Q: What surrounds the methionine in the binding site of this bacterial TerB family tellurite resistance protein?

A: A mostly helical surface, with leucines and aromatic rings close by and acidic side chains around them. The structures and the binding verdicts discussed here are all computed, with nothing measured.

Q: The target's sequence is: MNPLSNPLEGFSAEFYLATLSEVAHSDGLHPIEEELLRQQATSFGVNFDELPQVPHDLSQIPWATRVLVYRDALMLAYADHDVLSPQEVEYLGQLVNRMQLPDNVVSEIGTWVISYEKLLDGMMSLLEEPT

The starting design, a 66-residue minibinder, is: SRRKWKLIQLALLAALTAIMHTLRKSREESGGEDPSGFPSPEALEKIREIIARFAPLIRKILESDQ

Structure prediction before any mutation:
């Protein structure tokens, strides 16, 4: 695979949604999170009720799919809690192992998620008129 | 609340991901080498549908405490 090509090369919406659905159900799926995943499925042209079974070994799934799965698994976990529970930490660690994501990439995705949230927080703060 | 804001951030990222996927598929269908990157009319319609789909979800999140 050419690393200088399209960064979403090989993305699999079916495996992305199947894995995120597994993640969301592991900690009790909130109705809003389920609706969000269903809207994504419709946007991808994927039937949410017929998602494939997620294999234990995810290391052969395309790189872009693995990165976006972990990014959004973190986003789901942070939406439920400000601080990840020990169960969430363990589950995310198992997910990383199943996908064989390198430690530095895992760390960089975590930093990216925090930066994304802070970027949006910062813009919301700027939109408020100073007193 | 902080939880509502985090759910909105998640929904925005989810919509963006679907839009990026649509743009990638549009580029592949056109032969993949258009440096302008401007979406086809078909891709623009799909993007409009994605936005229309996620807007009511974001409104529901904003109104969840009411």
């Amino acid at each position: 695979m050419n690393p200088l090509s399209n960064p979403l090369e090989g993305f699999s919406a079916e495996f992305y949604l199947a894995t995120l659905s597994e993640v969301a159900h592991s900690d009790g799926l909130h109705p809003i999170e389920e609706e969000l995943l269903r809207q994504q499925a419709t946007s991808f042209g994927v039937n949410f009720d017929e998602l494939p079974q997620v294999p234990h070994d995810l290391s052969q799934i395309p790189w872009a799919t693995r990165v976006l799965v972990y990014r959004d698994a973190l986003m789901l976990a942070y939406a439920d809690h400000d601080v990840l529970s020990p169960q969430e930490v363990e589950y995310l660690g198992q997910l990383v192992n199943r996908m064989q994501l390198p430690d530095n990439v895992v760390s960089e995705i975590g930093t990216w998620v925090i930066s994304y949230e802070k970027l949006l927080d910062g813009m919301m703060s700027l939109l408020e008129e100073p007193t | 609340s902080r939880r509502k804001w985090k759910l909105i951030q998640l929904a925005l990222l989810a919509a963006l991901t679907a839009i990026m996927h649509t743009l990638r598929k549009s580029r592949e269908e056109s032969g993949g080498e258009d440096p302008s990157g401007f979406p086809s009319p078909e891709a623009l319609e799909k993007i409009r549908e994605i936005i229309a789909r996620f807007a009511p979800l974001i409104r529901k999140i904003l109104e969840s405490d009411q």

How do they meet?

A: The binder's first helix runs along the site, placing Leu10 and Leu13 against target Met75. Its second helix lies against the target stretch from Ile32 to Ser43. Each candidate is built on the running best, initially this design, and compared with it.

Q: If the Arg53→Ser variant were made, would it lose its grip on the target?

A: No, its predicted grip stays about the same. On the second helix, Arg53 rests against target Gln39 and Thr42 and hydrogen-bonds to Ser43. The short serine reaches only Gln39, with a hydrogen bond, while binder Lys46 picks up the backbone of target Ser43. These polar contacts seem interchangeable. The mutation is not kept.

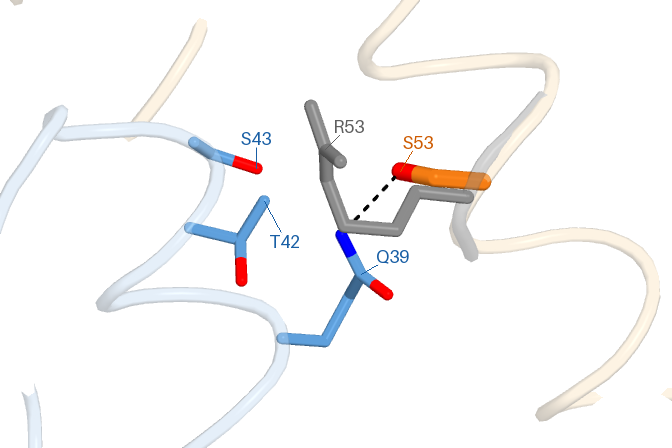
Arg53→Ser beside target Gln39, Thr42 and Ser43, with the old side chain gray, the new one orange and target residues blue. Dashes in these pictures mark polar contacts in a single prediction; the discussion ignores those that don't recur across predictions.

Q: Does the Lys6→Ile + Leu13→Met variant lose affinity?

A: Yes, a great deal of predicted affinity is lost. In the first helix, Lys6 forms a salt bridge with target Glu117, and Leu13 nestles among target Arg71, Met75, Trp112 and Tyr116. Isoleucine cannot form that bridge, and methionine is more flexible than leucine. The candidate has no reliable modelled placement, however, so its contacts are unknown and neither mutation can be singled out. Both are dropped.

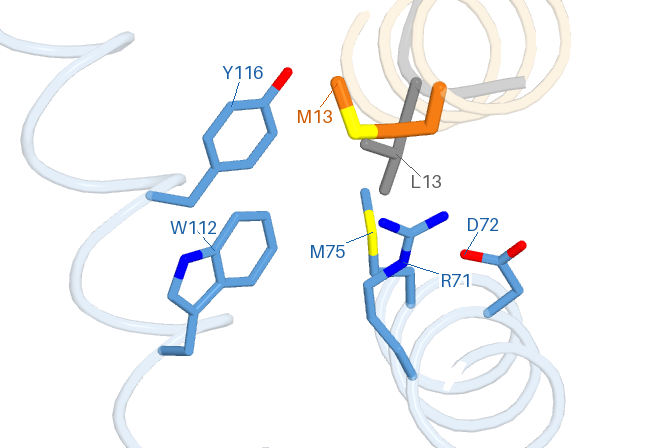
Leu13→Met with target Arg71, Asp72, Met75, Trp112 and Tyr116.

Q: Tell me if Phe54→Asn compromises binding.

A: No, predicted binding is essentially intact. Phe54, on the second helix, lies against target Gln39 and Gln40, whereas asparagine makes no lasting contact. Binder Leu57 now touches Gln39, and a few contacts elsewhere fade. A ring resting on polar side chains may contribute little. The starting design remains the running best.

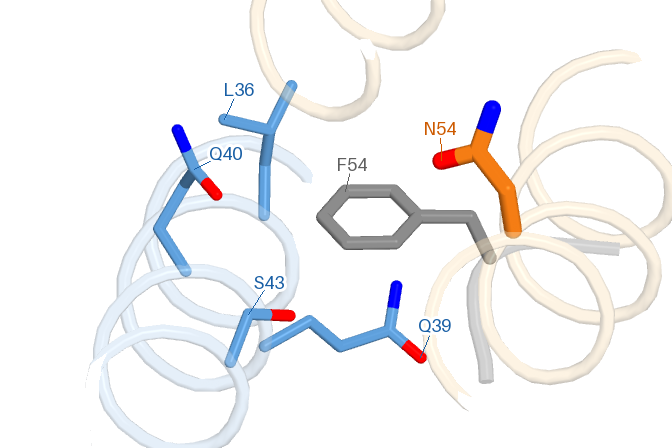
Phe54→Asn near target Leu36, Gln39, Gln40 and Ser43.

Q: Is Lys60→Met worth making?

A: Not for binding, where no real change is expected. Late in the second helix, Lys60 touches target Ile32 and forms a salt bridge with target Glu35. Methionine merely leans on that glutamate. Salt bridges at an interface's edge compete with water, which may explain why this one is dispensable. Lysine stays.

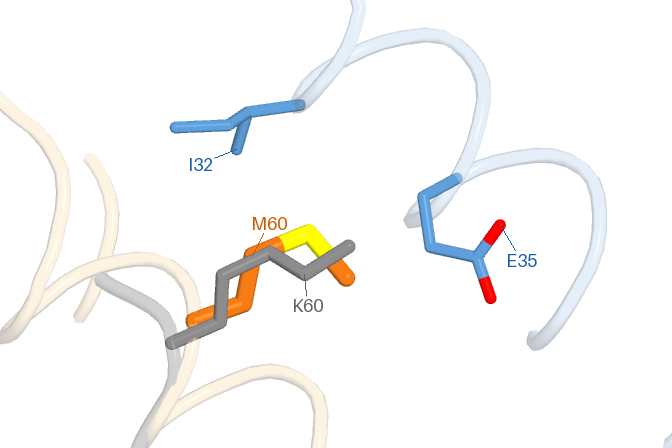
Lys60→Met beside target Ile32 and Glu35.

Q: Would His21→Gly + Arg27→Ser loosen the binder's hold?

A: No, the modelled hold is much the same. Both positions are in the first helix. His21 sits against target Phe11 and Phe44, while glycine only grazes target Leu8 and Phe44. Neither residue at binder position 27 has a persistent contact. Binder Arg53 gains hydrogen bonds to target Gln39, so either that compensates or the histidine adds little. Neither mutation is retained.

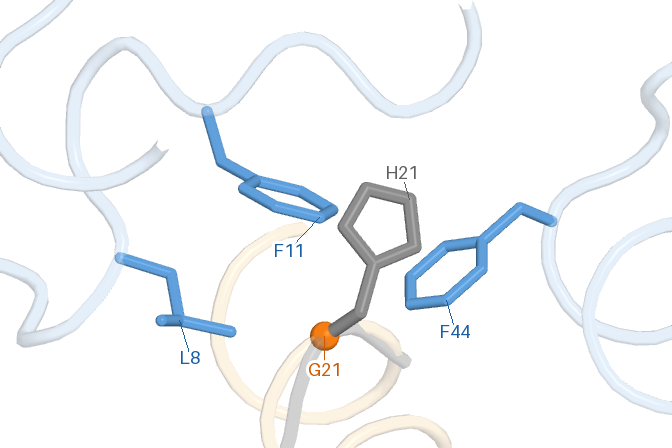
His21→Gly near target Leu8, Phe11 and Phe44.

Q: Does His21→Tyr + Pro35→Glu cost affinity?

A: No, it gains predicted affinity and becomes the running best. Tyrosine meets the same target residues, Phe11 and Phe44, and its larger, less polar ring plausibly suits them better. Binder position 35, in a loop, stays clear of the target before and after. An unfavorable approach of binder Glu28 to target Glu9 also disappears. The ring is an appealing explanation, but the mutations arrive together and carry forward together.

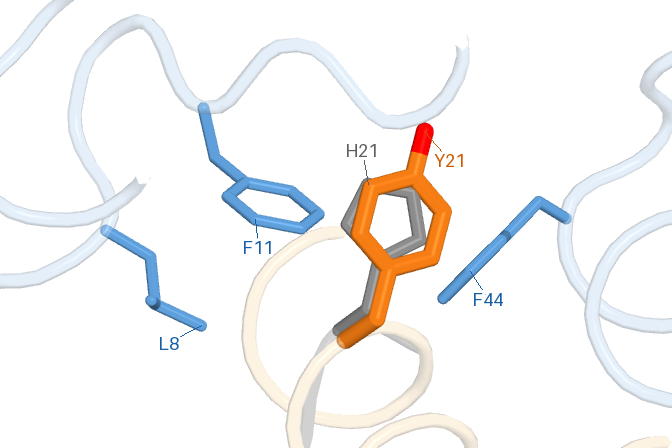
His21→Tyr with target Leu8, Phe11 and Phe44.

Q: Tell me whether Leu13→Ile + Tyr21→Met harms binding.

A: Yes, predicted binding suffers. Isoleucine keeps leucine's target partners, Arg71, Met75, Trp112 and Tyr116. Methionine keeps target Phe11 and Phe44 and adds Leu8, so the contacts alone don't explain the decline. Isoleucine's branch near the backbone may fit less snugly, or methionine may give up the benefit of tyrosine's ring. The pair is discarded.

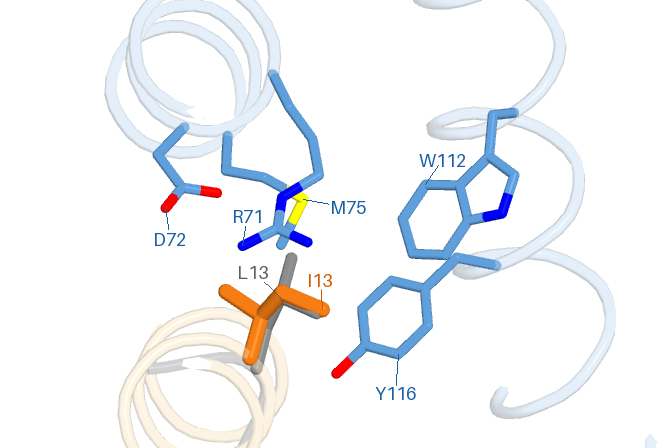
Leu13→Ile among target Arg71, Asp72, Met75, Trp112 and Tyr116.

Q: What about Leu57→Phe, is that worthwhile?

A: Not for binding, as the prediction hardly moves. Either side chain at this second-helix position lies against target Ile32, Glu35 and Leu36. The patch apparently accommodates a larger hydrophobic group without rewarding it. Leucine stays.

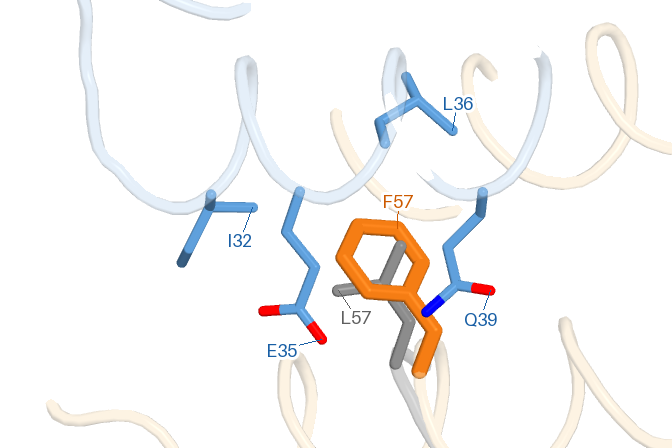
Leu57→Phe beside target Ile32, Glu35, Leu36 and Gln39.

Q: If Gln9→Leu + Glu28→Pro were made, would the grip slacken?

A: No, the expected grip is about equal. In the first helix, Gln9 hydrogen-bonds to target Asp121 and the backbone of Glu117. Leucine gives up those bonds but still touches Glu117 and Leu120, and adds packing against Tyr116, perhaps an even trade. Binder Lys6 switches its salt bridge from target Glu117 to Asp82. Position 28, further along that helix, has no stable contact either way. The running best is unchanged.

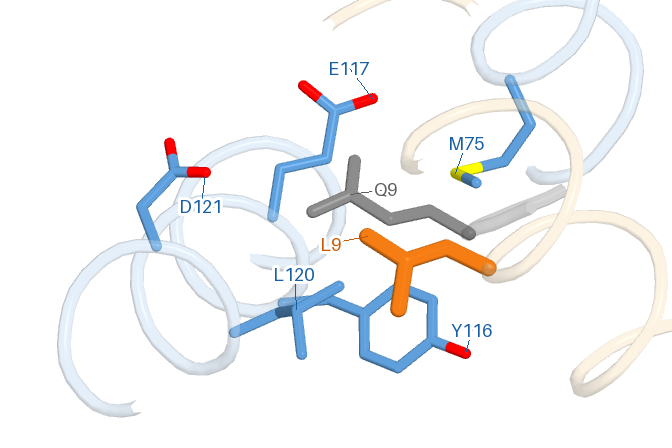
Gln9→Leu with target Met75, Tyr116, Glu117, Leu120 and Asp121.

Q: Does the Lys60→Arg variant give up affinity?

A: No, computed affinity is preserved. Arginine keeps the salt bridge to target Glu35 but loses the contact with Ile32. With methionine also making little difference, this binder position looks tolerant. Lysine is retained.

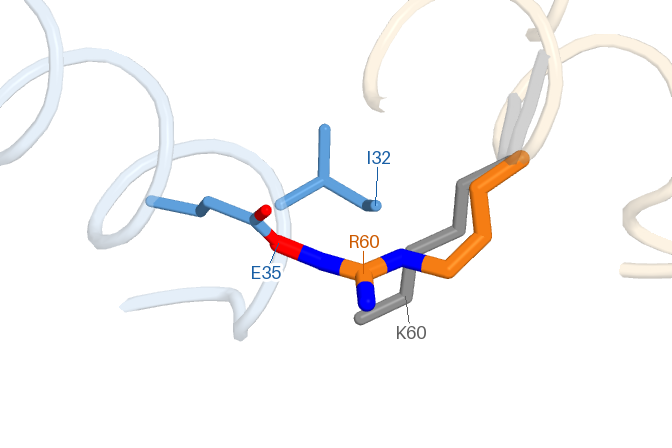
Lys60→Arg beside target Ile32 and Glu35.

Q: Tell me if Leu10→Phe + Ala18→His undermines binding.

A: Yes, binding is predicted to weaken. Leu10 sits against the hydrophobic target trio Leu36, Met75 and Leu76, and phenylalanine also reaches Asp72. Further along the first helix, Ala18 only brushes target Ser43 and Phe44, whereas histidine presses on both and hydrogen-bonds to Gln40. Meanwhile, binder Ala14 loses its bond to Gln40, and binder Ile50 leaves Ser43. The extra bulk at either position may nudge the helices out of place. Both mutations are dropped.

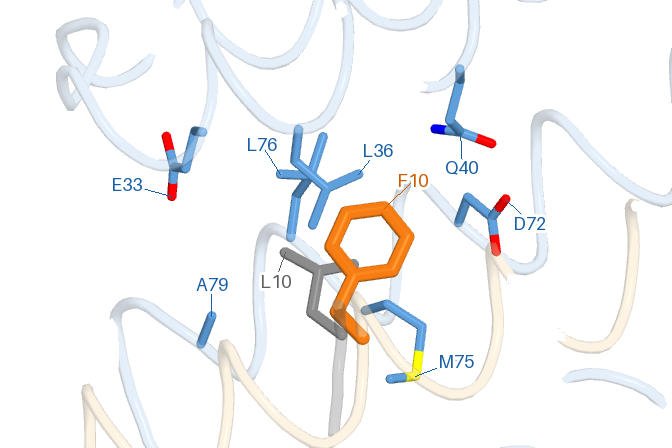
Leu10→Phe with target Glu33, Leu36, Gln40, Asp72, Met75, Leu76 and Ala79.

Q: Is Arg2→Glu + Leu13→Lys worth adopting?

A: Probably not, since binding is predicted to fall. At the start of the first helix, Arg2 forms a salt bridge with target Asp82, and glutamate puts a like charge there instead. Lys13 gains a salt bridge to target Asp72, but it loses Trp112 and brings its positive charge close to target Arg71. Either repulsion could matter, as could placing a charge in a largely hydrophobic spot. Neither mutation goes forward.

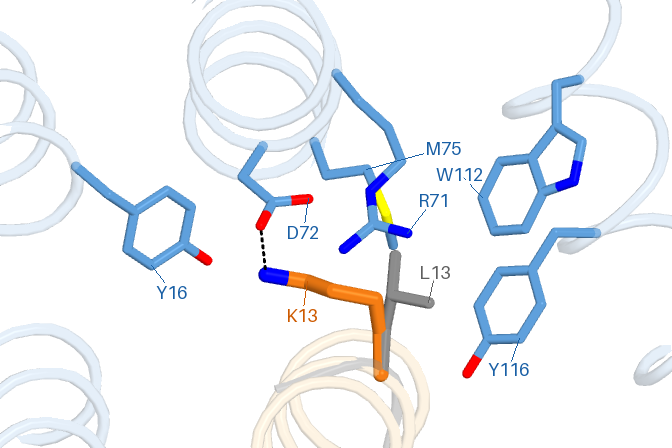
Leu13→Lys among target Tyr16, Arg71, Asp72, Met75, Trp112 and Tyr116.

Q: Would the Gln9→Glu + Leu10→Gln variant lose its hold?

A: Yes, its modelled hold loosens sharply. Glu9 loses glutamine's side-chain hydrogen bonds and sets a negative charge near target Glu117 and Asp121. Gln10 still touches target Leu36, Met75 and Leu76, but these offer its amide little to replace the water it sheds. Both are plausible costs that this candidate cannot separate, and it is set aside.

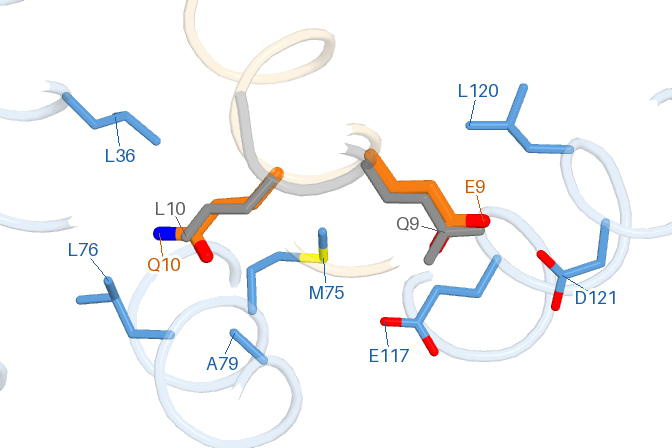
Gln9→Glu + Leu10→Gln with target Leu36, Met75, Leu76, Ala79, Glu117, Leu120 and Asp121.

Q: Does Leu7→Pro + Leu10→Glu reduce affinity?

A: Yes, predicted affinity drops steeply. Leu7 covers target Ile32 and Ala79, while proline only skims Ala79 and, lacking a backbone amide hydrogen, may distort the first helix. Glu10 puts a charge against target Leu36, Met75 and Leu76, where burying it is probably costly. The blame could lie with either, and neither is kept.

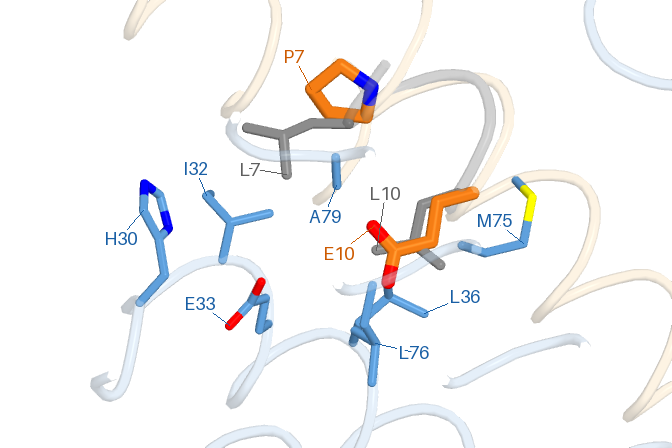
Leu7→Pro + Leu10→Glu near target His30, Ile32, Glu33, Leu36, Met75, Leu76 and Ala79.

Q: Tell me if Arg27→Trp impairs binding.

A: It doesn't; it strengthens predicted binding, giving a new running best. Near the end of the first helix, Arg27 has no settled contact, whereas tryptophan rests against Ser5 in the target's N-terminal loop. Binder Arg24 also gains a hydrogen bond to that serine's backbone and packs against target Glu9. The broad ring may help steady the loop against the binder. As a lone mutation, it can take the credit.

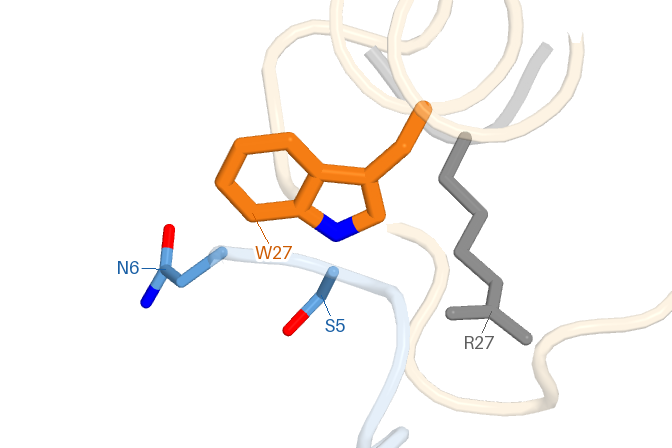
Arg27→Trp beside target Ser5 and Asn6.

Q: Is there value in Lys6→Arg + Ile50→Thr?

A: Probably, yes. A gain in binding is predicted, and this becomes the running best. Lys6 touches target Ala79 and pairs with Asp82. Arginine's wider charged group bridges both Asp82 and Glu117, and also packs on target Tyr78 and hydrogen-bonds to its backbone. In the second helix, Ile50 simply rests on target Ser43, while threonine hydrogen-bonds to it. Binder Arg2 also gains a salt bridge to Glu117. Both mutations suit their polar surroundings, though their shares are unknown.

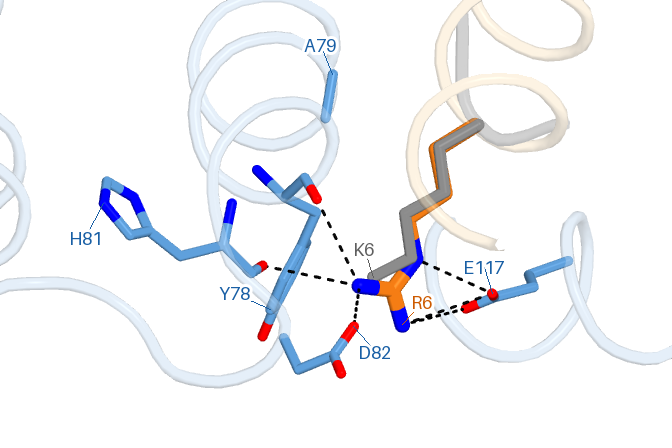
Lys6→Arg with target Tyr78, Ala79, His81, Asp82 and Glu117.

Q: If Gln9→Met + Phe38→Glu were made, would the grip weaken?

A: Yes, the predicted grip weakens. Methionine keeps glutamine's contacts with target Tyr116, Glu117 and Leu120 and adds Met75. Binder position 38, in the loop, has no regular target contact either way, and binder Arg3 loses a hydrogen bond to the backbone of target Asp80. These changes offer no clear explanation. Since leucine is tolerated at position 9, losing Phe38 might unsettle the binder itself, but that is conjecture. The pair is not adopted.

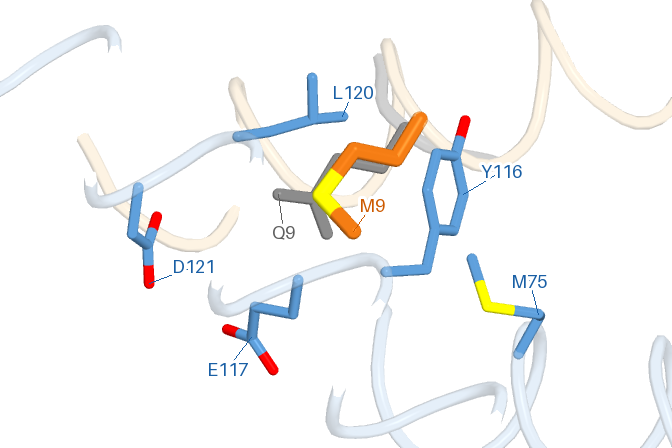
Gln9→Met with target Met75, Tyr116, Glu117, Leu120 and Asp121.

Q: Which design is best overall?

A: The one carrying Lys6→Arg + His21→Tyr + Arg27→Trp + Pro35→Glu + Ile50→Thr. It is predicted to bind far better than the start, with a confidently modelled interface, although Trp27's contact with target Ser5 is no longer evident in that model.

Its sequence is: SRRKWRLIQLALLAALTAIMYTLRKSWEESGGEDESGFPSPEALEKIRETIARFAPLIRKILESDQ

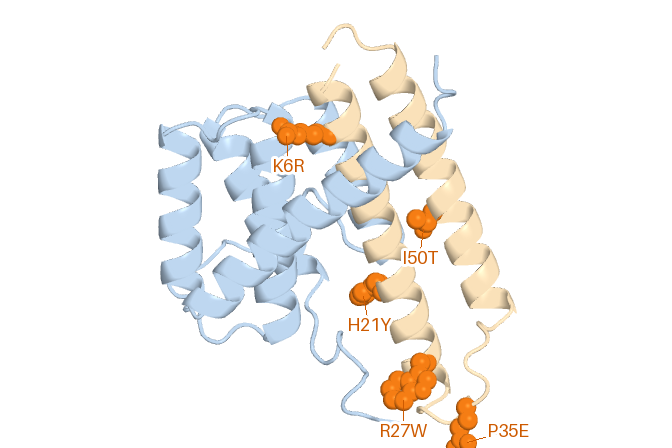
The final complex, with the target pale blue, the binder pale orange and side chains that differ from the start as orange spheres.

Q: So what does this target want from a binder?

A: The predictions favor a first helix with leucines at positions 10 and 13, flanking target Met75, and with Leu7 covering target Ile32 and Ala79. Every candidate replacing one of these fares worse, though always alongside another mutation. Near that helix's start, they favor positive side chains, with Arg2, Arg3 and Arg6 facing target Asp80, Asp82, Glu117 and Asp121. Toward its end, they favor aromatics: Tyr21 against target Phe11 and Phe44, and Trp27 near the N-terminal loop.

The second helix looks more forgiving. Thr50 offers a hydrogen bond to target Ser43, while the mutations at binder positions 53, 54, 57 and 60 barely shift predicted binding.

The predictions argue against acidic side chains at binder positions 2 and 9, polar or charged ones at 10 and 13, proline at 7, and added bulk at 10 and 18 together, even when it brings more contacts.